# Side-chain changes in a minibinder against an IS30-like HTH domain

The binder covers a helical face of its target, the transposase IS30-like HTH domain-containing protein from Prevotella lacticifex. This surface mixes aromatic and basic side chains and extends onto neighboring loops. All structures and binding effects described here are computed, and none has been tested by experiment.

Target sequence: MEKPMVIIQLTEEEKTDLFRMRSEGCSMREISEYIGCSVSAIKYHLHKAGLGYRYRWSPEEDSRLIEMYNEGMTCTQIGKELGRPYSNVAHRISYLRKLGRGIGFHNRK

Starting binder, 83 residues: PSILEEVRAALQELLDLFDQIAATEDDDAEVVEAAEILIDMGREDVQEILEERGASEEEIREGRQLVREFIPELLRRLRRRLQ

The two are predicted to dock like this:
């Protein structure tokens, strides 16, 4: 398909949109498509602003994960919302469930 | 592609991004900062791939070794740019 443009220089408006979308939980792909630059470029700008992408789960992310999962969202959908791979989400759900963090089950049949 | 092929491709993408930054950014301090950022991204991206693909213990060790090789290569490119 089309290559992402080499976007090393973002306008101030594009940076504002990037940071707002990240705080709203948009996936890297959603941000990439909206701004028109590669996912690597998005991550680069987040790191440069001190908002680096980390694998560690914050208490806030855990709470959002639990809420979204109990509302019936799939791990893939949650991953898109949190900007995390679906396997990270699935692993974290399993872990939090073992800790008794109030996570139910979608498939009880 | 294999898990390790995916890891190699991801790290190569970061090396390519560094080359683009090094070629277009005039400020040496900005290029140094970019290298530091891309090293952090390399560790993060590889860990993400290994977890997503359910990598075996051996594949995890090999993936981490690829990161250890990536860092000196990126630093060599940084040194070349700063000459």
């Amino acid at each position: 398909m089309e290559k992402p443009m080499v976007i090393i220089q973002l306008t101030e408006e594009e940076k504002t949109d990037l940071f707002r979308m990240r705080s709203e939980g948009c996936s890297m792909r959603e941000i990439s498509e909206y701004i028109g630059c590669s996912v690597s470029a998005i991550k680069y700008h987040l790191h440069k602003a001190g908002l680096g992408y980390r694998y560690r789960w914050s208490p806030e992310e855990d709470s959002r994960l639990i809420e979204m999962y109990n509302e019936g969202m799939t791990c893939t959908q949650i991953g898109k919302e949190l900007g995390r791979p679906y396997s990270n989400v699935a692993h974290r759900i399993s872990y939090l469930r073992k800790l008794g963090r109030g996570i139910g089950f979608h498939n009880r049949k | 592609p294999s898990i390790l092929e995916e890891v190699r491709a991801a790290l190569q993408e970061l090396l390519d991004l560094f080359d683009q930054i090094a070629a277009t950014e005039d400020d040496d301090a900005e290029v140094v900062e970019a290298a530091e950022i891309l090293i952090d991204m390399g560790r993060e991206d590889v860990q993400e791939i290994l977890e997503e693909r359910g990598a075996s213990e051996e594949e995890i060790r090999e993936g981490r070794q690829l990161v250890r090789e990536f860092i000196p290569e990126l630093l060599r490119r940084l040194r070349r740019r700063l000459q």

At the start, the binder's first helix lies against target V6, I8, S40 and Y44, while its second runs across target K43, Y44, H47, K48 and Y55. Each round alters the parent, meaning the best design so far, and is compared with it. Changed positions are always the binder's.

## Round 1: position 17

The change is L to F at position 17, in the first helix, where the leucine rests against target S40. Introducing it gives no appreciable shift in predicted binding, and the parent stays. The phenylalanine reaches target V6, I8, A41 and Y44 instead. The site appears to accept either hydrophobic residue, with no reward for the wider reach.

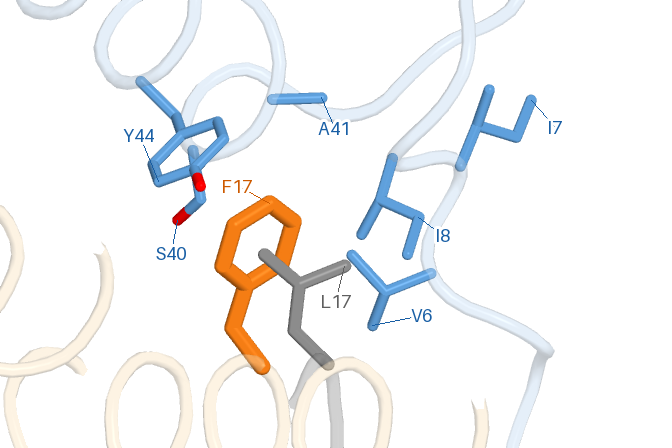
L to F at position 17 near target V6, I8, S40, A41 and Y44, with the old side chain gray, the new one orange and target residues blue. In every panel, a dashed line is a polar contact in that particular model; the text goes by what most predictions agree on, which may be fewer bonds.

## Round 2: position 47

The change is Q to D at position 47, in the second helix, where the glutamine makes no lasting contact with the target. The predicted effect is an increase in binding, and the variant becomes the parent. The aspartate has no lasting contact either, so direct interactions do not explain the gain.

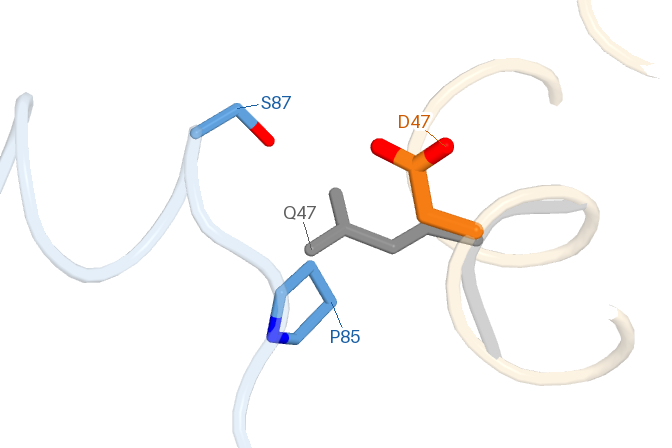
Q to D at position 47 with target P85 and S87, the old binder superimposed on the new pose.

## Round 3: positions 44, 48 and 57

Three changes come together: E to D at position 44, E to K at position 48 and E to L at position 57. In the second helix, binder E44 hydrogen-bonds to target H47, and binder E48 forms salt bridges with target K43 and R54. Binder E57, in the third helix, has no stable contact. Carrying all three, the binder is predicted to attach more firmly, and they are kept.

The new D44 lies against target Y55 and R56 and hydrogen-bonds to their backbone. Binder K48 rests on target Y55, and binder L57 grazes target K98 and L99. The unchanged binder E51 gains packing and a hydrogen bond with target Y55. Closer engagement of this loop may underlie the gain, but no single change can be credited.

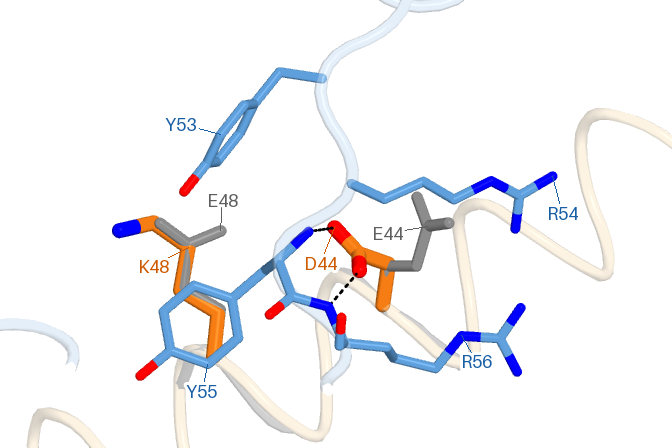
E to D at position 44 and E to K at position 48 with target Y53, R54, Y55 and R56, the old binder superimposed on the new pose.

## Round 4: position 51

The change is E to D at position 51, in the second helix. The glutamate contacts target Y55, R92 and Y95, with a hydrogen bond to Y55 and a salt bridge to R92. Predicted binding is impaired, and the parent stands. The aspartate hydrogen-bonds to target Y55 and H91 but loses R92 and Y95, and the backbone of binder G54 loses its hydrogen bond to target K98. One methylene shorter, the acid probably cannot reach the arginine.

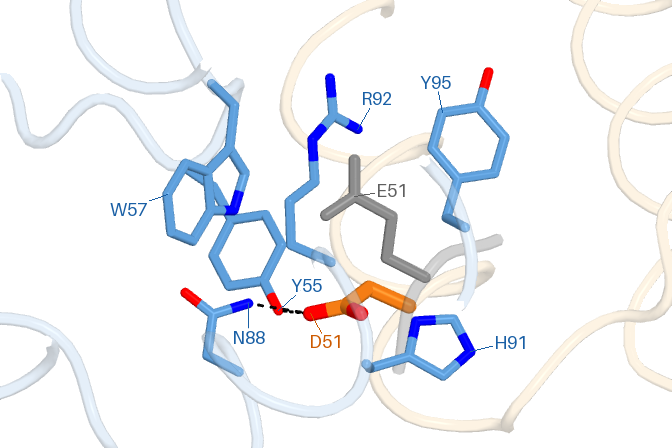
E to D at position 51 with target Y55, H91, R92 and Y95.

## Round 5: positions 24, 38 and 60

The changes, one per helix, are T to V at position 24, L to R at position 38 and I to T at position 60. The threonine and leucine only brush target I8 and Y44, respectively, while the isoleucine sits against target Y95. Set against the parent, the variant is far inferior in predicted binding and is dropped. It cannot be placed reliably on the target. Replacing two hydrophobic residues with charged or polar ones may disturb the helical bundle or the interface, but the individual effects are unresolved.

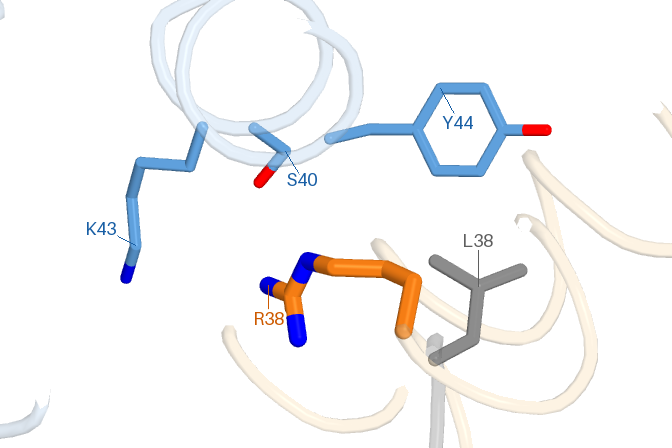
L to R at position 38 with target S40, K43 and Y44, the variant superimposed on the parent's pose.

## Round 6: position 13

The change is E to Q at position 13, in the first helix, where the glutamate lies against target S40 and hydrogen-bonds to it. Grafting this onto the parent greatly loosens its predicted grip, so the glutamate stays. The glutamine keeps only a faint contact with S40. Since the two side chains are similar in size, the charged carboxylate, a stronger hydrogen-bond acceptor than an amide, is probably what matters.

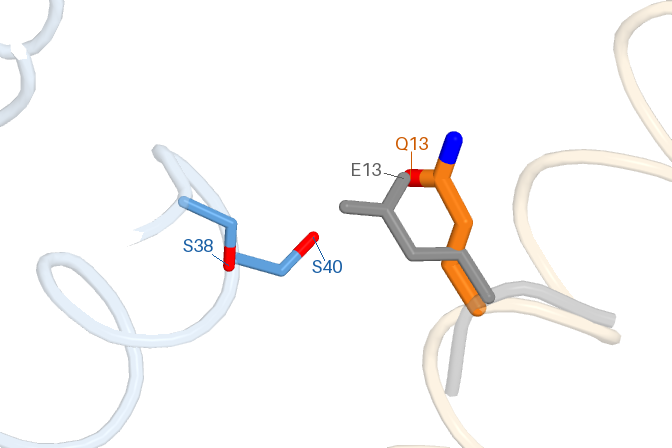
E to Q at position 13 with target S38 and S40.

## Round 7: position 41

The change is M to R at position 41, in the second helix, where the methionine nestles against target K43, Y44 and H47. Introducing it brings a steep decline in predicted binding, and it is discarded. No dependable bound arrangement emerges. A flexible nonpolar chain suits this patch, whereas arginine would likely bury a positive charge beside target K43.

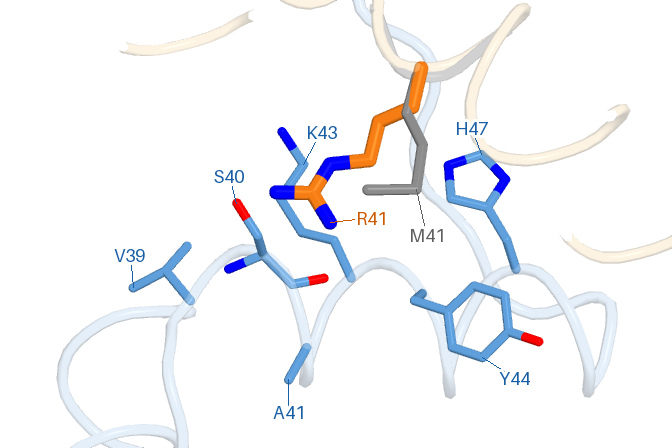
M to R at position 41 with target K43, Y44 and H47, the variant superimposed on the parent's pose.

## Round 8: position 21

The change is I to R at position 21, in the first helix, where the isoleucine packs against target I8 and Y44. The computed effect is a decrease in binding, and the parent is retained. The arginine still touches I8 but leaves Y44 and brings its charge close to target K48. Repulsion and lost hydrophobic packing plausibly outweigh the contacts gained by binder L38 and L57.

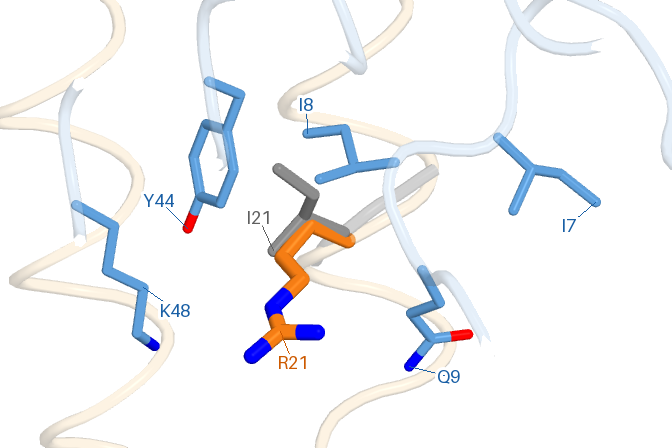
I to R at position 21 with target I8, Y44 and K48.

## Round 9: position 34

The change is A to R at position 34, in the second helix, where the alanine sits against target Y44. Carrying it, the binder is expected to attach much less firmly, and the alanine is kept. The arginine contacts target I8 and Y44, but binder E13 and L17 lose their packing on target S40, and binder I21 loses target Y44. The long side chain seems to wedge the first helix away.

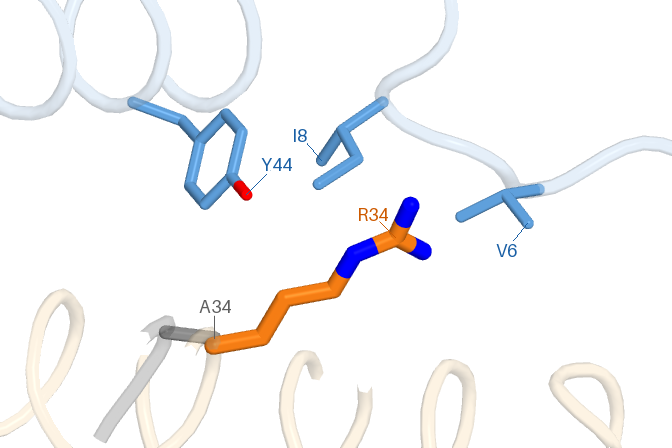
A to R at position 34 with target V6, I8 and Y44.

## Round 10: position 51

The change is E to K at position 51, whose glutamate hydrogen-bonds to target Y55, rests on target Y95 and pairs with target R92. Modeled binding is severely impaired, and the parent stands. The variant's position on the target is uncertain. Lysine would turn the attraction to R92 into repulsion, and together with round 4 this suggests that both length and negative charge matter.

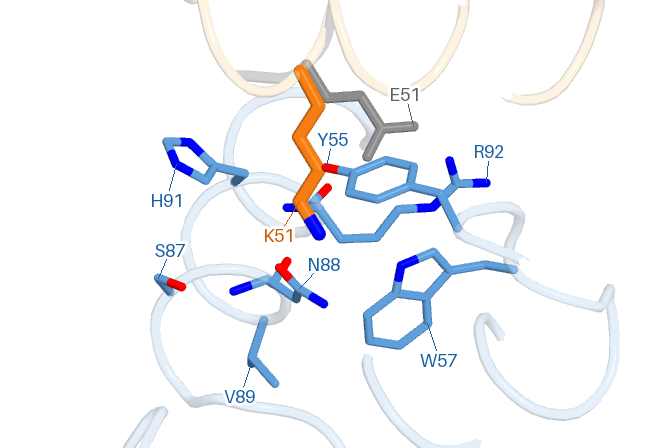
E to K at position 51 with target Y55, H91 and R92, the variant superimposed on the parent's pose.

## Round 11: positions 21, 41 and 55

The changes are I to Y at position 21, M to W at position 41 and A to W at position 55. The isoleucine contacts target I8 and Y44, and the methionine target K43, Y44 and H47. The alanine, in a loop, hydrogen-bonds to target K98 through its backbone. Compared with the parent, the variant is far inferior in computed binding and is set aside. No trustworthy complex is obtained. Three large rings may overcrowd the interface, though none can be blamed individually.

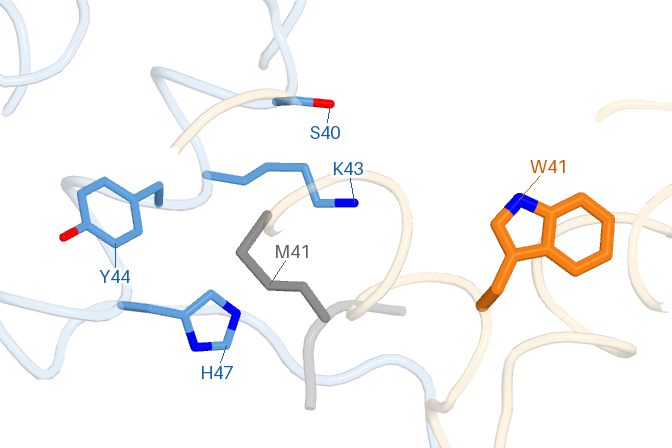
M to W at position 41 with target S40, K43, Y44 and H47, the variant superimposed on the parent's pose.

## Round 12: position 47

The change is D to Q at position 47, reversing round 2. In the present parent, the aspartate lies against target R56. Grafting the glutamine back greatly improves the predicted grip, and the variant becomes the parent.

The glutamine packs against target R56 and Y95 and hydrogen-bonds to Y95. Binder D44 also gains a salt bridge with target R56, and binder Q20 gains contact with target V6. Glutamine had no steady partner here at the start, so the changes of round 3 have probably created a setting in which its longer reach is useful.

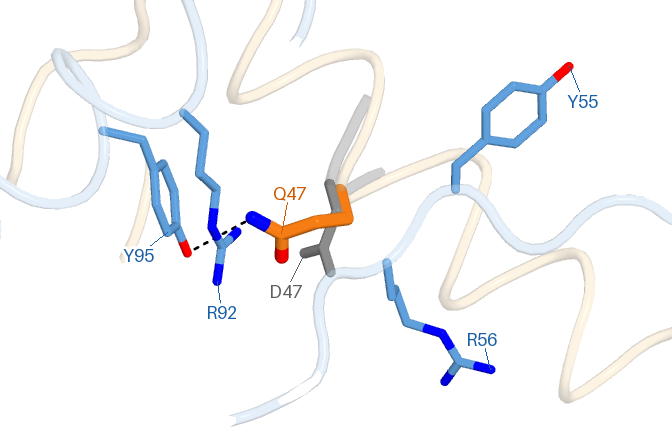
D to Q at position 47 with target Y55, R56, R92 and Y95.

## Round 13: position 52

The change is E to D at position 52, in the second helix, where the glutamate leans on target H91. Introducing it produces a large decline in predicted binding, and it is not kept. The aspartate maintains that contact and even adds a hydrogen bond to H91, so the contacts leave the loss unexplained. Aspartate's lower helix propensity may contribute.

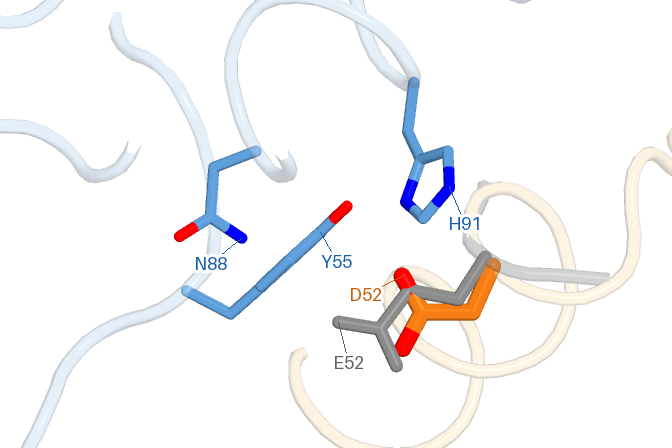
E to D at position 52 with target Y55, N88 and H91.

## Round 14: position 20

The change is Q to V at position 20, in the first helix, where the glutamine touches target V6. Predicted binding shows essentially no change, and the parent stays. The valine touches target I8 instead, apparently trading one peripheral contact for another of similar value.

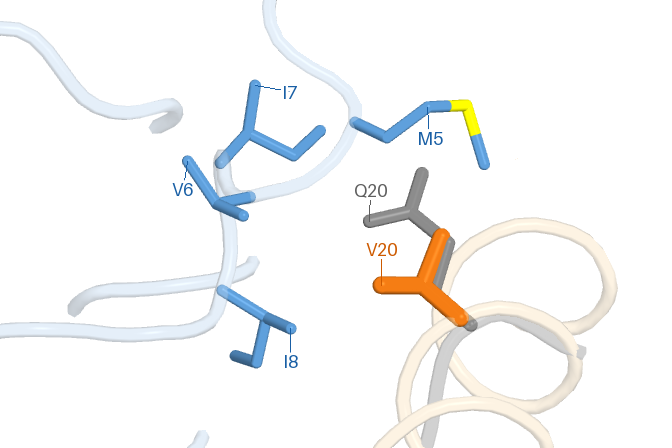
Q to V at position 20 with target V6, I7 and I8.

## Round 15: position 44

The change is D to L at position 44. The aspartate lies along target R54, Y55 and R56, hydrogen-bonds to the backbone of the last two and forms a salt bridge with R56. Carrying leucine, the binder is predicted to attach far less firmly, and the aspartate is retained. The variant has no reliable placement. Leucine is similarly branched but offers neither charge nor hydrogen-bond acceptors, which would likely leave the loop's polar groups without a partner.

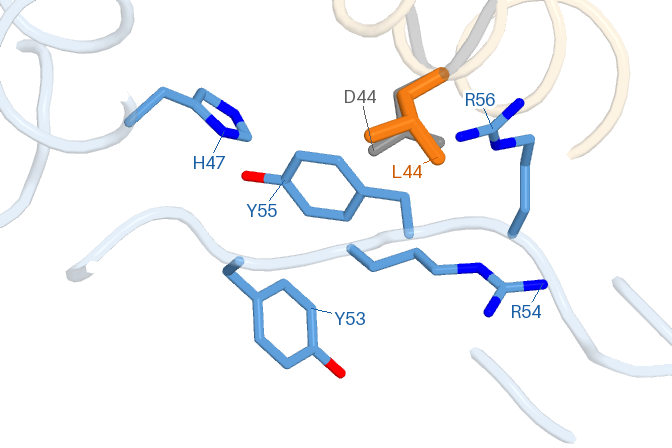
D to L at position 44 with target R54, Y55 and R56, the variant superimposed on the parent's pose.

## Round 16: position 47

The change is Q to Y at position 47, where the glutamine contacts target R56 and hydrogen-bonds to target Y95. Predicted binding is impaired, and the glutamine stays. The tyrosine settles against target Y55 and R56 and gives up Y95. Binder D40 loses its salt bridge to target R56, and binder R43 its like-charge contact with the same residue. The ring may displace R56 while failing, like the aspartate in round 12, to engage Y95.

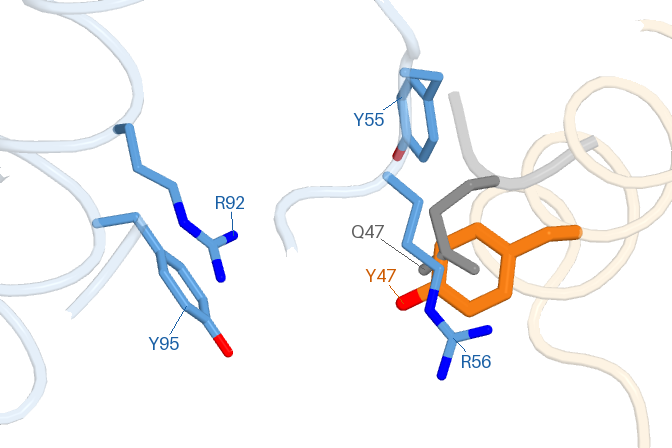
Q to Y at position 47 with target Y55, R56, R92 and Y95.

## Round 17: position 30

The change is E to V at position 30, in the second helix, where the glutamate forms a salt bridge with target K48. Set against the parent, the variant is far inferior in predicted binding and is dropped. The valine only skims K48, while binder Q20 loses target V6 and binder L17 picks up target I7. The missing charge pair probably helps to hold this end of the interface in place.

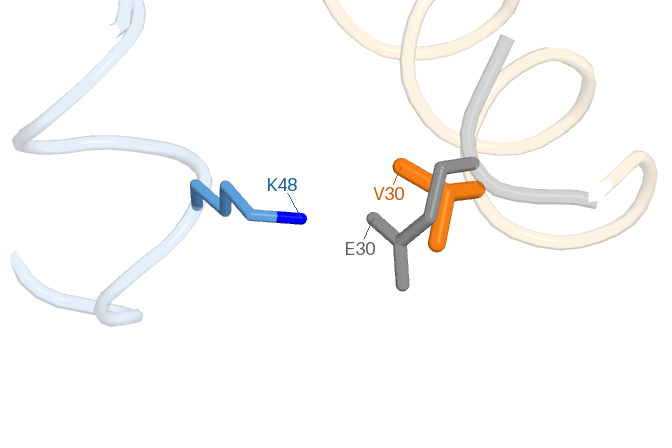
E to V at position 30 with target K48.

## The final design

The best design comes from round 12 and is predicted to bind far better than the starting binder, with a confidently modeled interface. Because position 47 returns to glutamine, the net changes are E to D at position 44, E to K at position 48 and E to L at position 57.

Final sequence: PSILEEVRAALQELLDLFDQIAATEDDDAEVVEAAEILIDMGRDDVQKILEERGASLEEIREGRQLVREFIPELLRRLRRRLQ

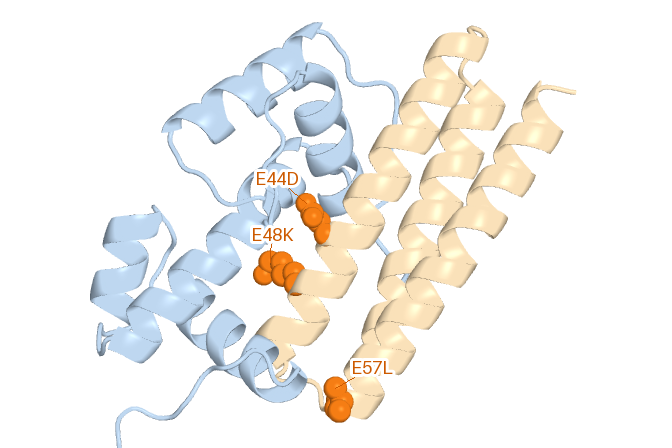
The whole final complex, with the target pale blue, the binder pale orange and the side chains that differ from the start as orange spheres.

## What the target wants from a binder

The predictions favor a compact nonpolar center, with binder I21, A34, I37 and M41 gathered around target Y44. Position 34 appears to need a small side chain, and positions 21 and 41 hydrophobic ones of moderate size. Position 17 tolerates phenylalanine and position 20 valine, without predicted benefit.

Around this center, the models favor precisely placed acids: binder E13 at target S40, binder E30 at target K48, binder D44 at the target's Y55 and R56 loop, and binder E51 at target R92. Binder E52, against target H91, is also preferred to aspartate. With the changes of round 3 in place, position 47 does best with glutamine, which spans target R56 and Y95.

The predictions argue against arginine at positions 21, 34 and 41, and against adding several bulky aromatics at once. They also disfavor removing the negative charge at positions 13, 30, 44 or 51, and shortening the glutamates at positions 51 and 52.